# Shaping a nanobody against ribosomal protein L17

The starting design is a nanobody that sets all three CDR loops against helices and a neighbouring strand of 50S ribosomal protein L17 from Termititenax. All structures and binding effects described here are computed, not measured.

Target: MRHKYGYNKLHKPTDQRIAMLKSLAVAVFRHNRVETTEARAKELRKMVDGIITLVKKGDLSSRRRVISLLLGDKDLVKQLYAGKERFGKRSSGYSRLIQAGQRRGDAAKMVLFELVDAAA

Starting nanobody, numbered sequentially rather than by an antibody scheme: QVQLQESGGGLVQPGGSLRLSCAASGTILGLFEMGWYRQAPGKERELVASIEFDGSTNYAESVEGRFTISRDNVKNTLYLQMNSLKPEDTAMYYCRDNVLGSWGQGTQVTVSS

Here is the predicted structure of the unmutated complex.
Amino acid sequence: MRHKYGYNKLHKPTDQRIAMLKSLAVAVFRHNRVETTEARAKELRKMVDGIITLVKKGDLSSRRRVISLLLGDKDLVKQLYAGKERFGKRSSGYSRLIQAGQRRGDAAKMVLFELVDAAA
Amino acid sequence: QVQLQESGGGLVQPGGSLRLSCAASGTILGLFEMGWYRQAPGKERELVASIEFDGSTNYAESVEGRFTISRDNVKNTLYLQMNSLKPEDTAMYYCRDNVLGSWGQGTQVTVSS
Repeated sequence: MRHKYGYNKLHKPTDQRIAMLKSLAVAVFRHNRVETTEARAKELRKMVDGIITLVKKGDLSSRRRVISLLLGDKDLVKQLYAGKERFGKRSSGYSRLIQAGQRRGDAAKMVLFELVDAAA
Repeated sequence: QVQLQESGGGLVQPGGSLRLSCAASGTILGLFEMGWYRQAPGKERELVASIEFDGSTNYAESVEGRFTISRDNVKNTLYLQMNSLKPEDTAMYYCRDNVLGSWGQGTQVTVSS
């Protein structure tokens, strides 16, 4: 293919997309709630669920991976491990998406991504 | 909590320039999507400029070509360079963290008519 005609425009490079998702995950764990596009929120849920799974696993290699996924924020990781019982024994269901309308300009569907605590 | 503090507003003559700053604190990363908004007396708050995670920018049609949004992730500061100011640009200017929904207190820009 010599031109972009007929193809979807490429989105952000993979390393920028992953860095964006990691930044959103940090924001979610620090502030409990973020505004983002629905498309990003669906990807964020997978990353957030994966992080929580690693926290519940609790071994050293899992903790090192959590630190990497949360952009080296060791204080946040320490707080997350100290409060890991908030996630209970479930394997999923740690977040909810709340409709937040459309963003002006590109009409992107916006959601609030919010952590929810599981029963203890 | 994230705190946003705007500065750089003031009184300026038509055709003049101002540079607004928004210092962000209370976050580990300055890699959030950010925006400048303005509210003239009796009007709704409107988007002026935004910058996405990857540095992509958007501008209101009324300011395109005159205003430039930028950020310094080392200083955790968002900027709005405003050139060729018009009386219609008179408003309170607000910085917003578009990820967390947080607002600054605003800085007044007045362009004499």

In CDR1, Ile28 and Leu29 rest on target Arg30 and Ser23, and Glu33 forms a salt bridge with target Arg40. In CDR2, Phe53 covers target Ala19 and Met20. In CDR3, Arg96 pairs with target Glu35 and Leu100 meets target His31. Val99 lies against target Leu24 and Val34, its backbone hydrogen-bonded to that of Glu35.

Each step makes swaps in the current lead, the best nanobody so far, and is compared with it.

## Phe32→Leu and Val99→Met

Q: What do leucine in CDR1 and methionine in CDR3 do?

A: They are predicted to be strongly deleterious, leaving no reliable pose. Phe32 only grazes target Ser23, whereas Val99 occupies a hydrophobic patch that may not accommodate a longer chain. Either swap could be responsible.

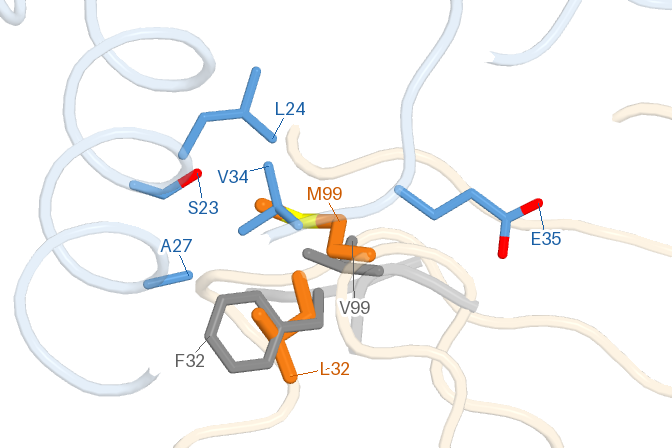
Val99→Met and Phe32→Leu near target Ser23, Leu24 and Val34, with old side chains gray, new ones orange and target residues blue. In every panel, a dashed line is a polar contact in that particular model; the description keeps to bonds found in a majority of the models.

## Glu52→Asp and Gly101→Arg

Q: How does a shorter CDR2 acid fare alongside a CDR3 arginine?

A: The modelled interaction gets stronger, and both swaps are kept. Glu52 merely brushes target Lys12 and Arg40, but Asp52 forms salt bridges with target Arg40 and Arg103. Where glycine hardly reaches target Glu35, Arg101 pairs with it and leans on target Leu112, despite the like charge of target Arg33 nearby.

The nanobody also shifts. Its Leu31 settles on target Ala19 and Ser23, and its Glu33 trades Arg40 for Arg103, while its Phe53 leaves Ala19 and its Arg96 releases Glu35. Better charge pairing plausibly explains the joint gain.

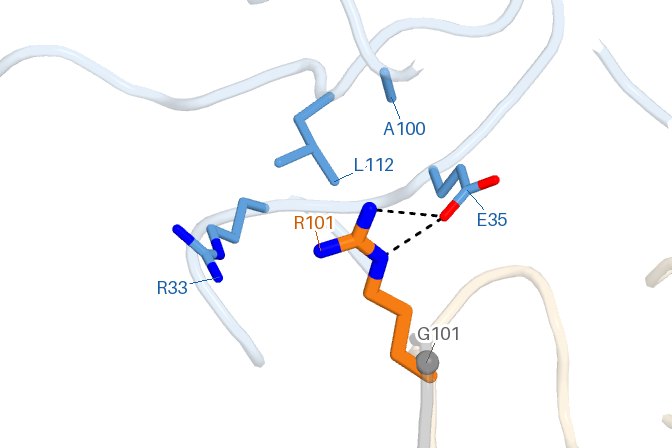
Gly101→Arg beside target Arg33, Glu35 and Leu112.

## Phe32→Gln

Q: What if this CDR1 ring becomes an amide?

A: The calculation favors it, so Gln32 joins the current lead. In the shifted pose, Phe32 presses on target Ser23, Leu24 and Ala27, while glutamine only skims the first two. The contacts alone do not explain the gain.

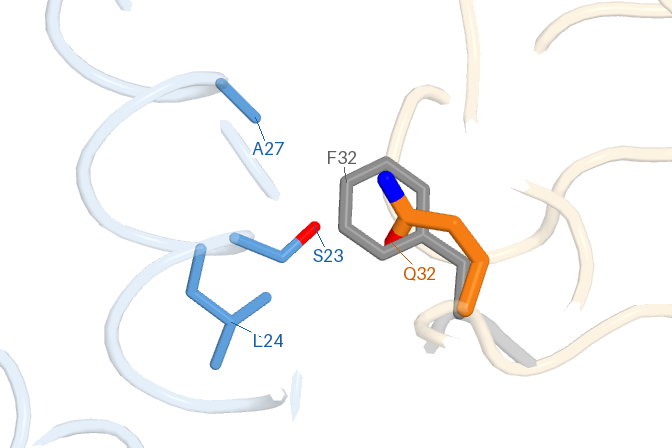
Phe32→Gln beside target Ser23, Leu24 and Ala27.

## Glu33→Arg and Leu100→Phe

Q: What comes of reversing a CDR1 charge and adding a CDR3 ring?

A: The pair is heavily disfavored by the calculation, and no dependable pose emerges. Arginine replaces an acid paired with target Arg103, so repulsion is plausible. Phenylalanine may also fit target His31 less well than leucine.

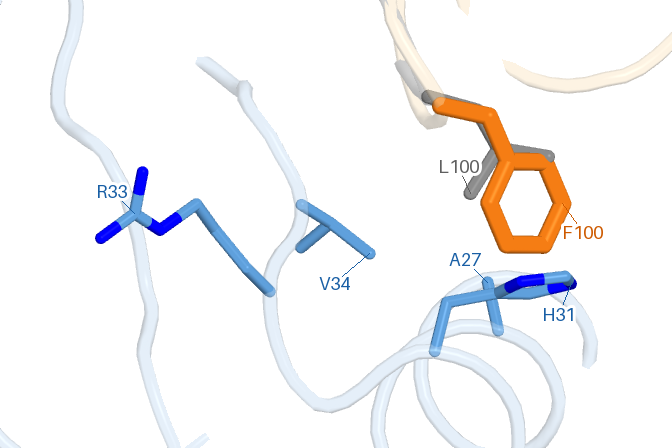
Leu100→Phe, overlaid on the earlier pose, near target His31 and Val34.

## Leu29→Ala and Gly30→Ser

Q: How does CDR1 respond to alanine and serine here?

A: The change is predicted to be beneficial, and both swaps carry forward. Neither position holds a steady target contact before or after, so any explanation, such as altered loop shape, is speculative.

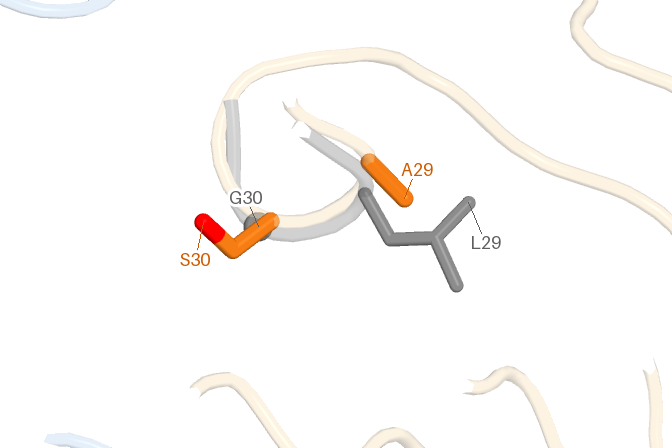
Leu29→Ala and Gly30→Ser, with no target residue close enough to draw.

## Arg101→Gly

Q: What happens when this CDR3 position returns to glycine?

A: The modelled interaction gets weaker, so Arg101 stays. Glycine gives up the salt bridge to target Glu35 and the contact with target Leu112, suggesting that the arginine contributes in its own right.

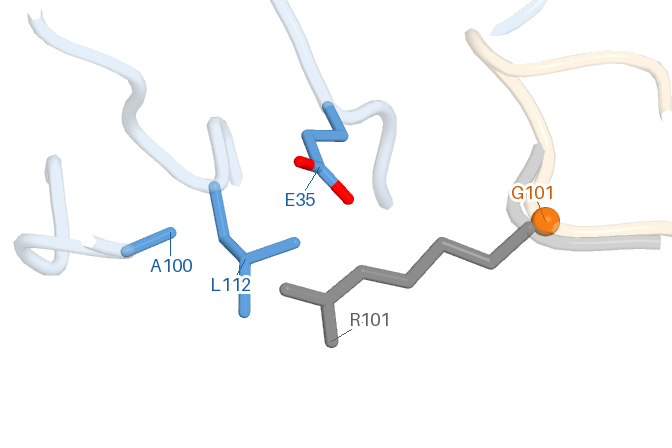
Arg101→Gly near target Glu35 and Leu112.

## Leu31→Thr and Asp52→Gly

Q: What follows from threonine in CDR1 and glycine in CDR2?

A: Predicted binding is far weaker, with no settled pose. Leu31 lies on target Ala19 and Ser23 and hydrogen-bonds to the latter through its backbone. Threonine offers less hydrophobic surface, and glycine cannot replace the salt bridges of Asp52, so both may contribute.

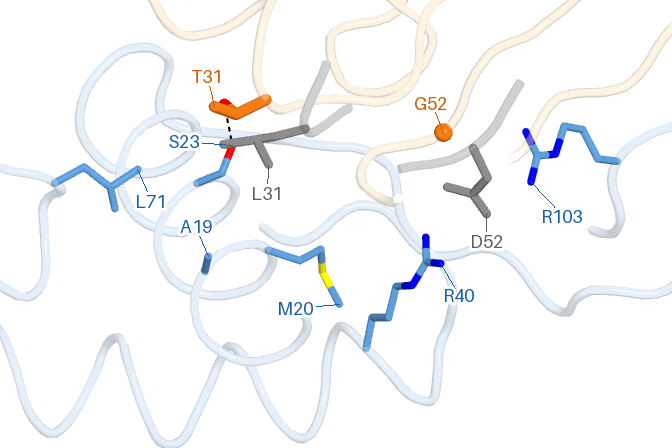
Leu31→Thr and Asp52→Gly near target Ala19, Ser23, Arg40 and Arg103.

## Phe53→Ile and Arg101→Lys

Q: How do a different CDR2 hydrophobe and a different CDR3 base compare?

A: The calculation strongly disfavors them and cannot place the nanobody reliably. Phe53 nestles among target Gln16, Arg17, Met20 and Arg40, a surface isoleucine may not span. Lysine keeps the charge but lacks arginine's forked tip for pairing with target Glu35.

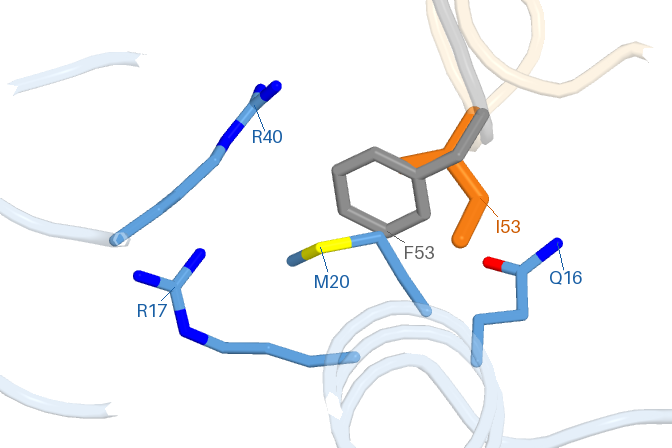
Phe53→Ile, overlaid on the earlier pose, among target Gln16, Arg17, Met20 and Arg40.

## Phe53→Leu

Q: What does leucine alone do at this CDR2 position?

A: It is predicted to be severely deleterious, and the pose becomes uncertain. Hydrophobicity is apparently insufficient: a flat ring probably suits target Met20 and the flanking arginines better than a branched chain.

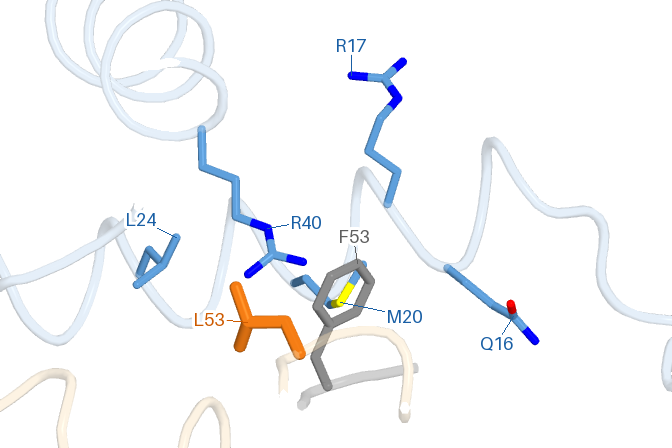
Phe53→Leu among target Arg17, Met20 and Arg40.

## Leu31→Val and Arg101→Ile

Q: What is the effect of beta-branched residues in CDR1 and CDR3?

A: The modelled interaction gets much weaker, without a trustworthy pose. Isoleucine cannot form a salt bridge with target Glu35, and valine may fall short of leucine's footing on target Ala19 and Ser23.

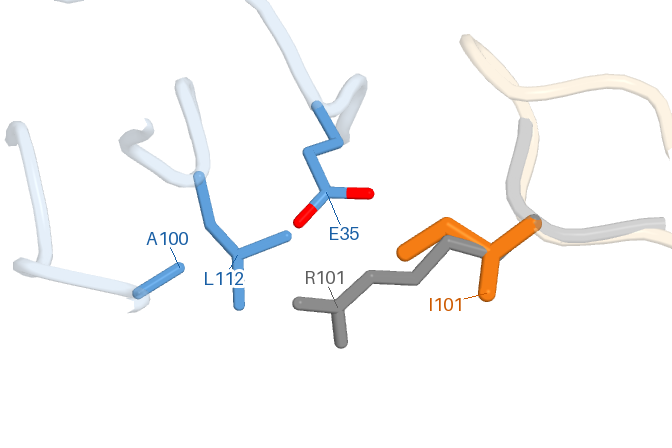
Arg101→Ile near target Glu35 and Leu112.

## Leu31→Ile and Arg101→Glu

Q: How about a leucine isomer in CDR1 with an acid in CDR3?

A: This combination is strongly disfavored by the calculation, which finds no clear pose. Glu101 would probably repel target Glu35, so the effect of isoleucine on the target helix cannot be read separately.

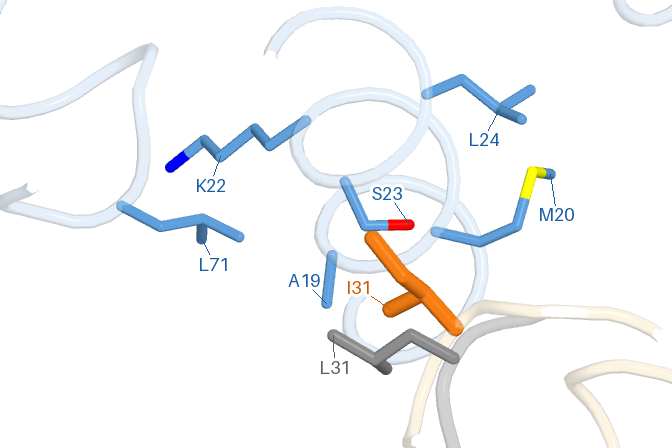
Leu31→Ile, overlaid on the earlier pose, beside target Ala19 and Ser23.

## Phe53→Gly and Asn58→Gly

Q: What do two glycines in CDR2 bring?

A: Predicted binding falls sharply, and the placement is unresolved. Asn58 only grazes target Arg104 and Gly105. Given the Phe53→Leu result, the missing ring is the likelier cause, though extra flexibility may contribute.

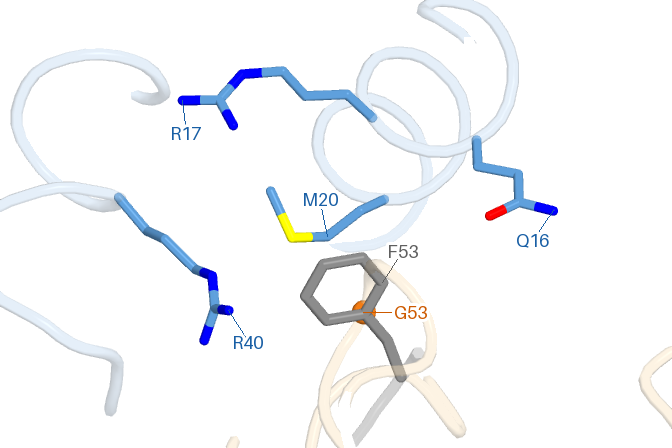
Phe53→Gly among target Gln16, Arg17, Met20 and Arg40.

## Asn98→Gly and Val99→Ser

Q: What if two CDR3 neighbours shrink?

A: The swaps are predicted to be highly deleterious. Position 98 still brushes target Glu35, and Ser99 keeps the backbone hydrogen bond to it. Valine's contacts with target Leu24 and Val34 disappear, however, suggesting that this patch needs a nonpolar partner.

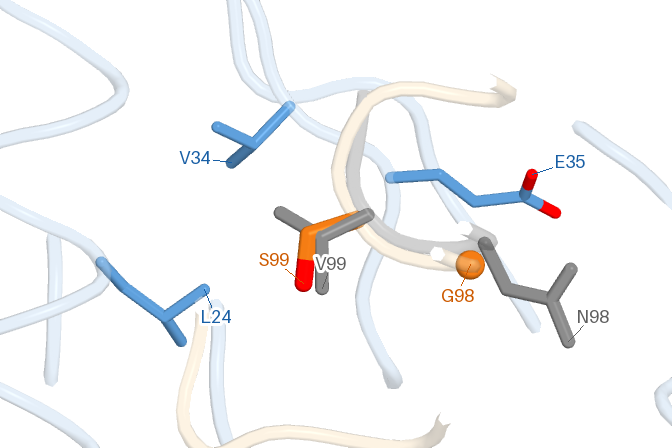
Val99→Ser and Asn98→Gly near target Leu24, Val34 and Glu35.

## Gln32→Tyr and Asn58→Gln

Q: How do larger side chains in CDR1 and CDR2 fare?

A: The modelled interaction becomes far weaker. Tyr32 sits more fully on target Ser23 than glutamine does, while Gln58 still only skims the target's Arg104 loop. The pose moves: binder Glu33 gains target Arg40, but binder Leu31 lifts off target Ala19 and Ser23, perhaps displaced by the tyrosine.

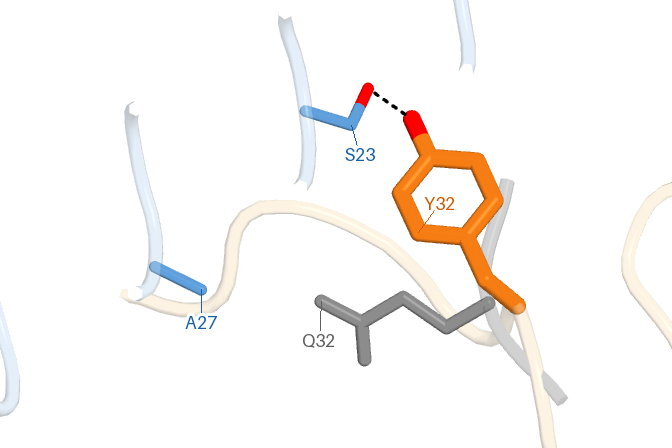
Gln32→Tyr beside target Ser23 and Ala27.

## Leu31→His and Asp52→Asn

Q: What results from histidine in CDR1 and a neutral amide in CDR2?

A: The calculation disfavors them by a wide margin. Neither holds a steady contact, so leucine's helix contacts and aspartate's salt bridges are gone. In the altered pose, binder Phe53 loses target Arg17, and a new bridge from binder Glu33 to target Arg40 apparently cannot compensate.

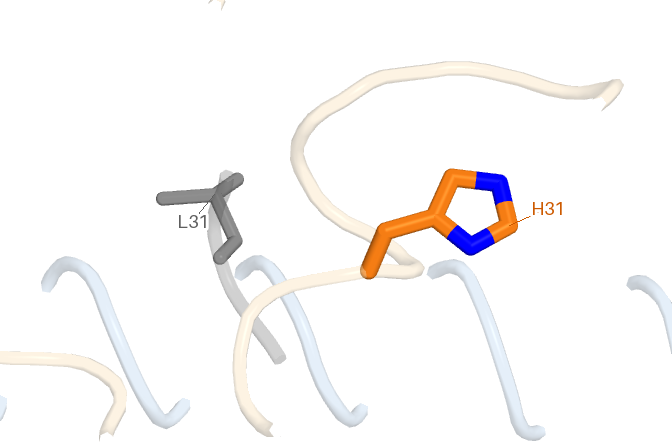
Leu31→His, with the old binder overlaid on the new pose and no target residue close enough to draw.

## Leu31→Ser and Phe53→Trp

Q: How does a small CDR1 residue combine with a larger CDR2 ring?

A: The pair is predicted to be deleterious. The nanobody shifts, and Ser31 makes only glancing contact with target Met20 and Ser23. Trp53 retains target Gln16, Arg17 and Met20 but loses Arg40. Keeping a ring may explain why the loss is milder than with other Phe53 swaps.

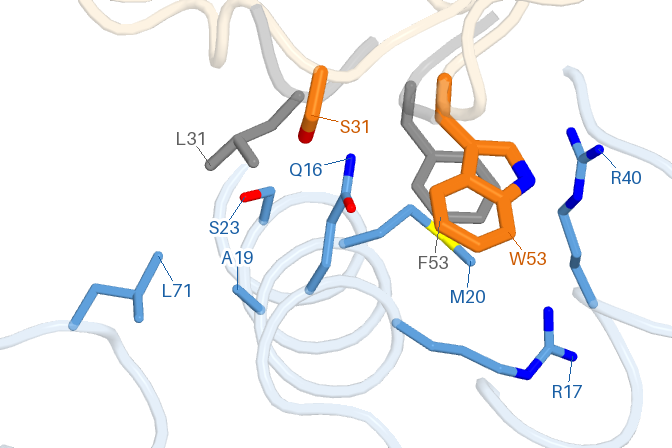
Phe53→Trp and Leu31→Ser near target Arg17, Met20, Ser23 and Arg40.

## Asp52→Thr

Q: What does threonine alone do at this CDR2 position?

A: The modelled interaction gets much weaker, and no convincing pose remains. Threonine cannot form salt bridges with target Arg40 and Arg103, which points to a need for negative charge here.

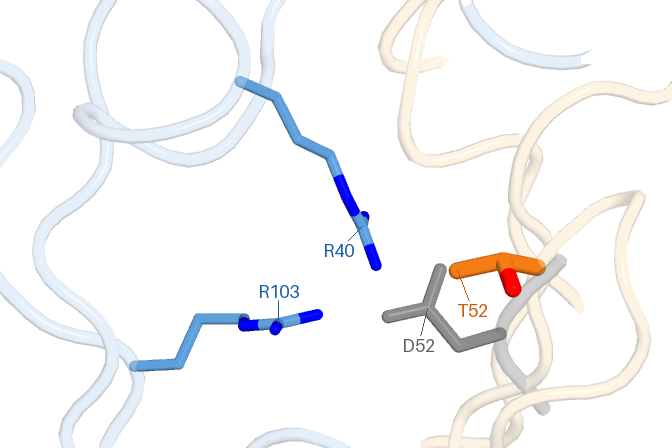
Asp52→Thr beside target Arg40 and Arg103.

## The resulting design

The best design overall carries Leu29→Ala, Gly30→Ser, Phe32→Gln, Glu52→Asp and Gly101→Arg. The calculation greatly favors it over the start and models its interface with confidence, including framework Leu47 against target Arg104.

Final sequence: QVQLQESGGGLVQPGGSLRLSCAASGTIASLQEMGWYRQAPGKERELVASIDFDGSTNYAESVEGRFTISRDNVKNTLYLQMNSLKPEDTAMYYCRDNVLRSWGQGTQVTVSS

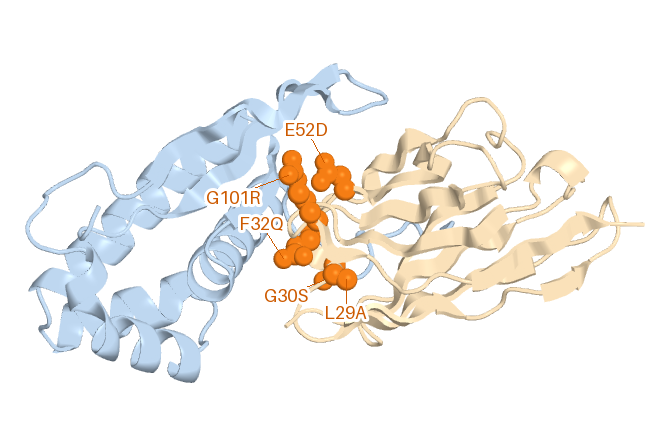
The whole final complex, with the target pale blue, the binder pale orange and side chains that differ from the start as orange spheres.

## What this target wants

The predictions favor complementary charges: a short acid at binder position 52 for target Arg40 and Arg103, binder Glu33 also facing Arg103, and binder Arg101 for target Glu35. They also favor closely fitted nonpolar groups, with binder Phe53 over target Met20, binder Leu31 on target Ala19 and Ser23, binder Val99 on target Leu24 and Val34, and binder Leu100 at target His31. Among these, single swaps support positions 52, 53 and 101, while the rest depend on paired swaps.

In CDR1, the calculation prefers Ala29 with Ser30, and glutamine over a ring at 32. It argues against neutralizing or reversing the paired charges, removing the ring at 53, or putting polar residues at 31 and 99.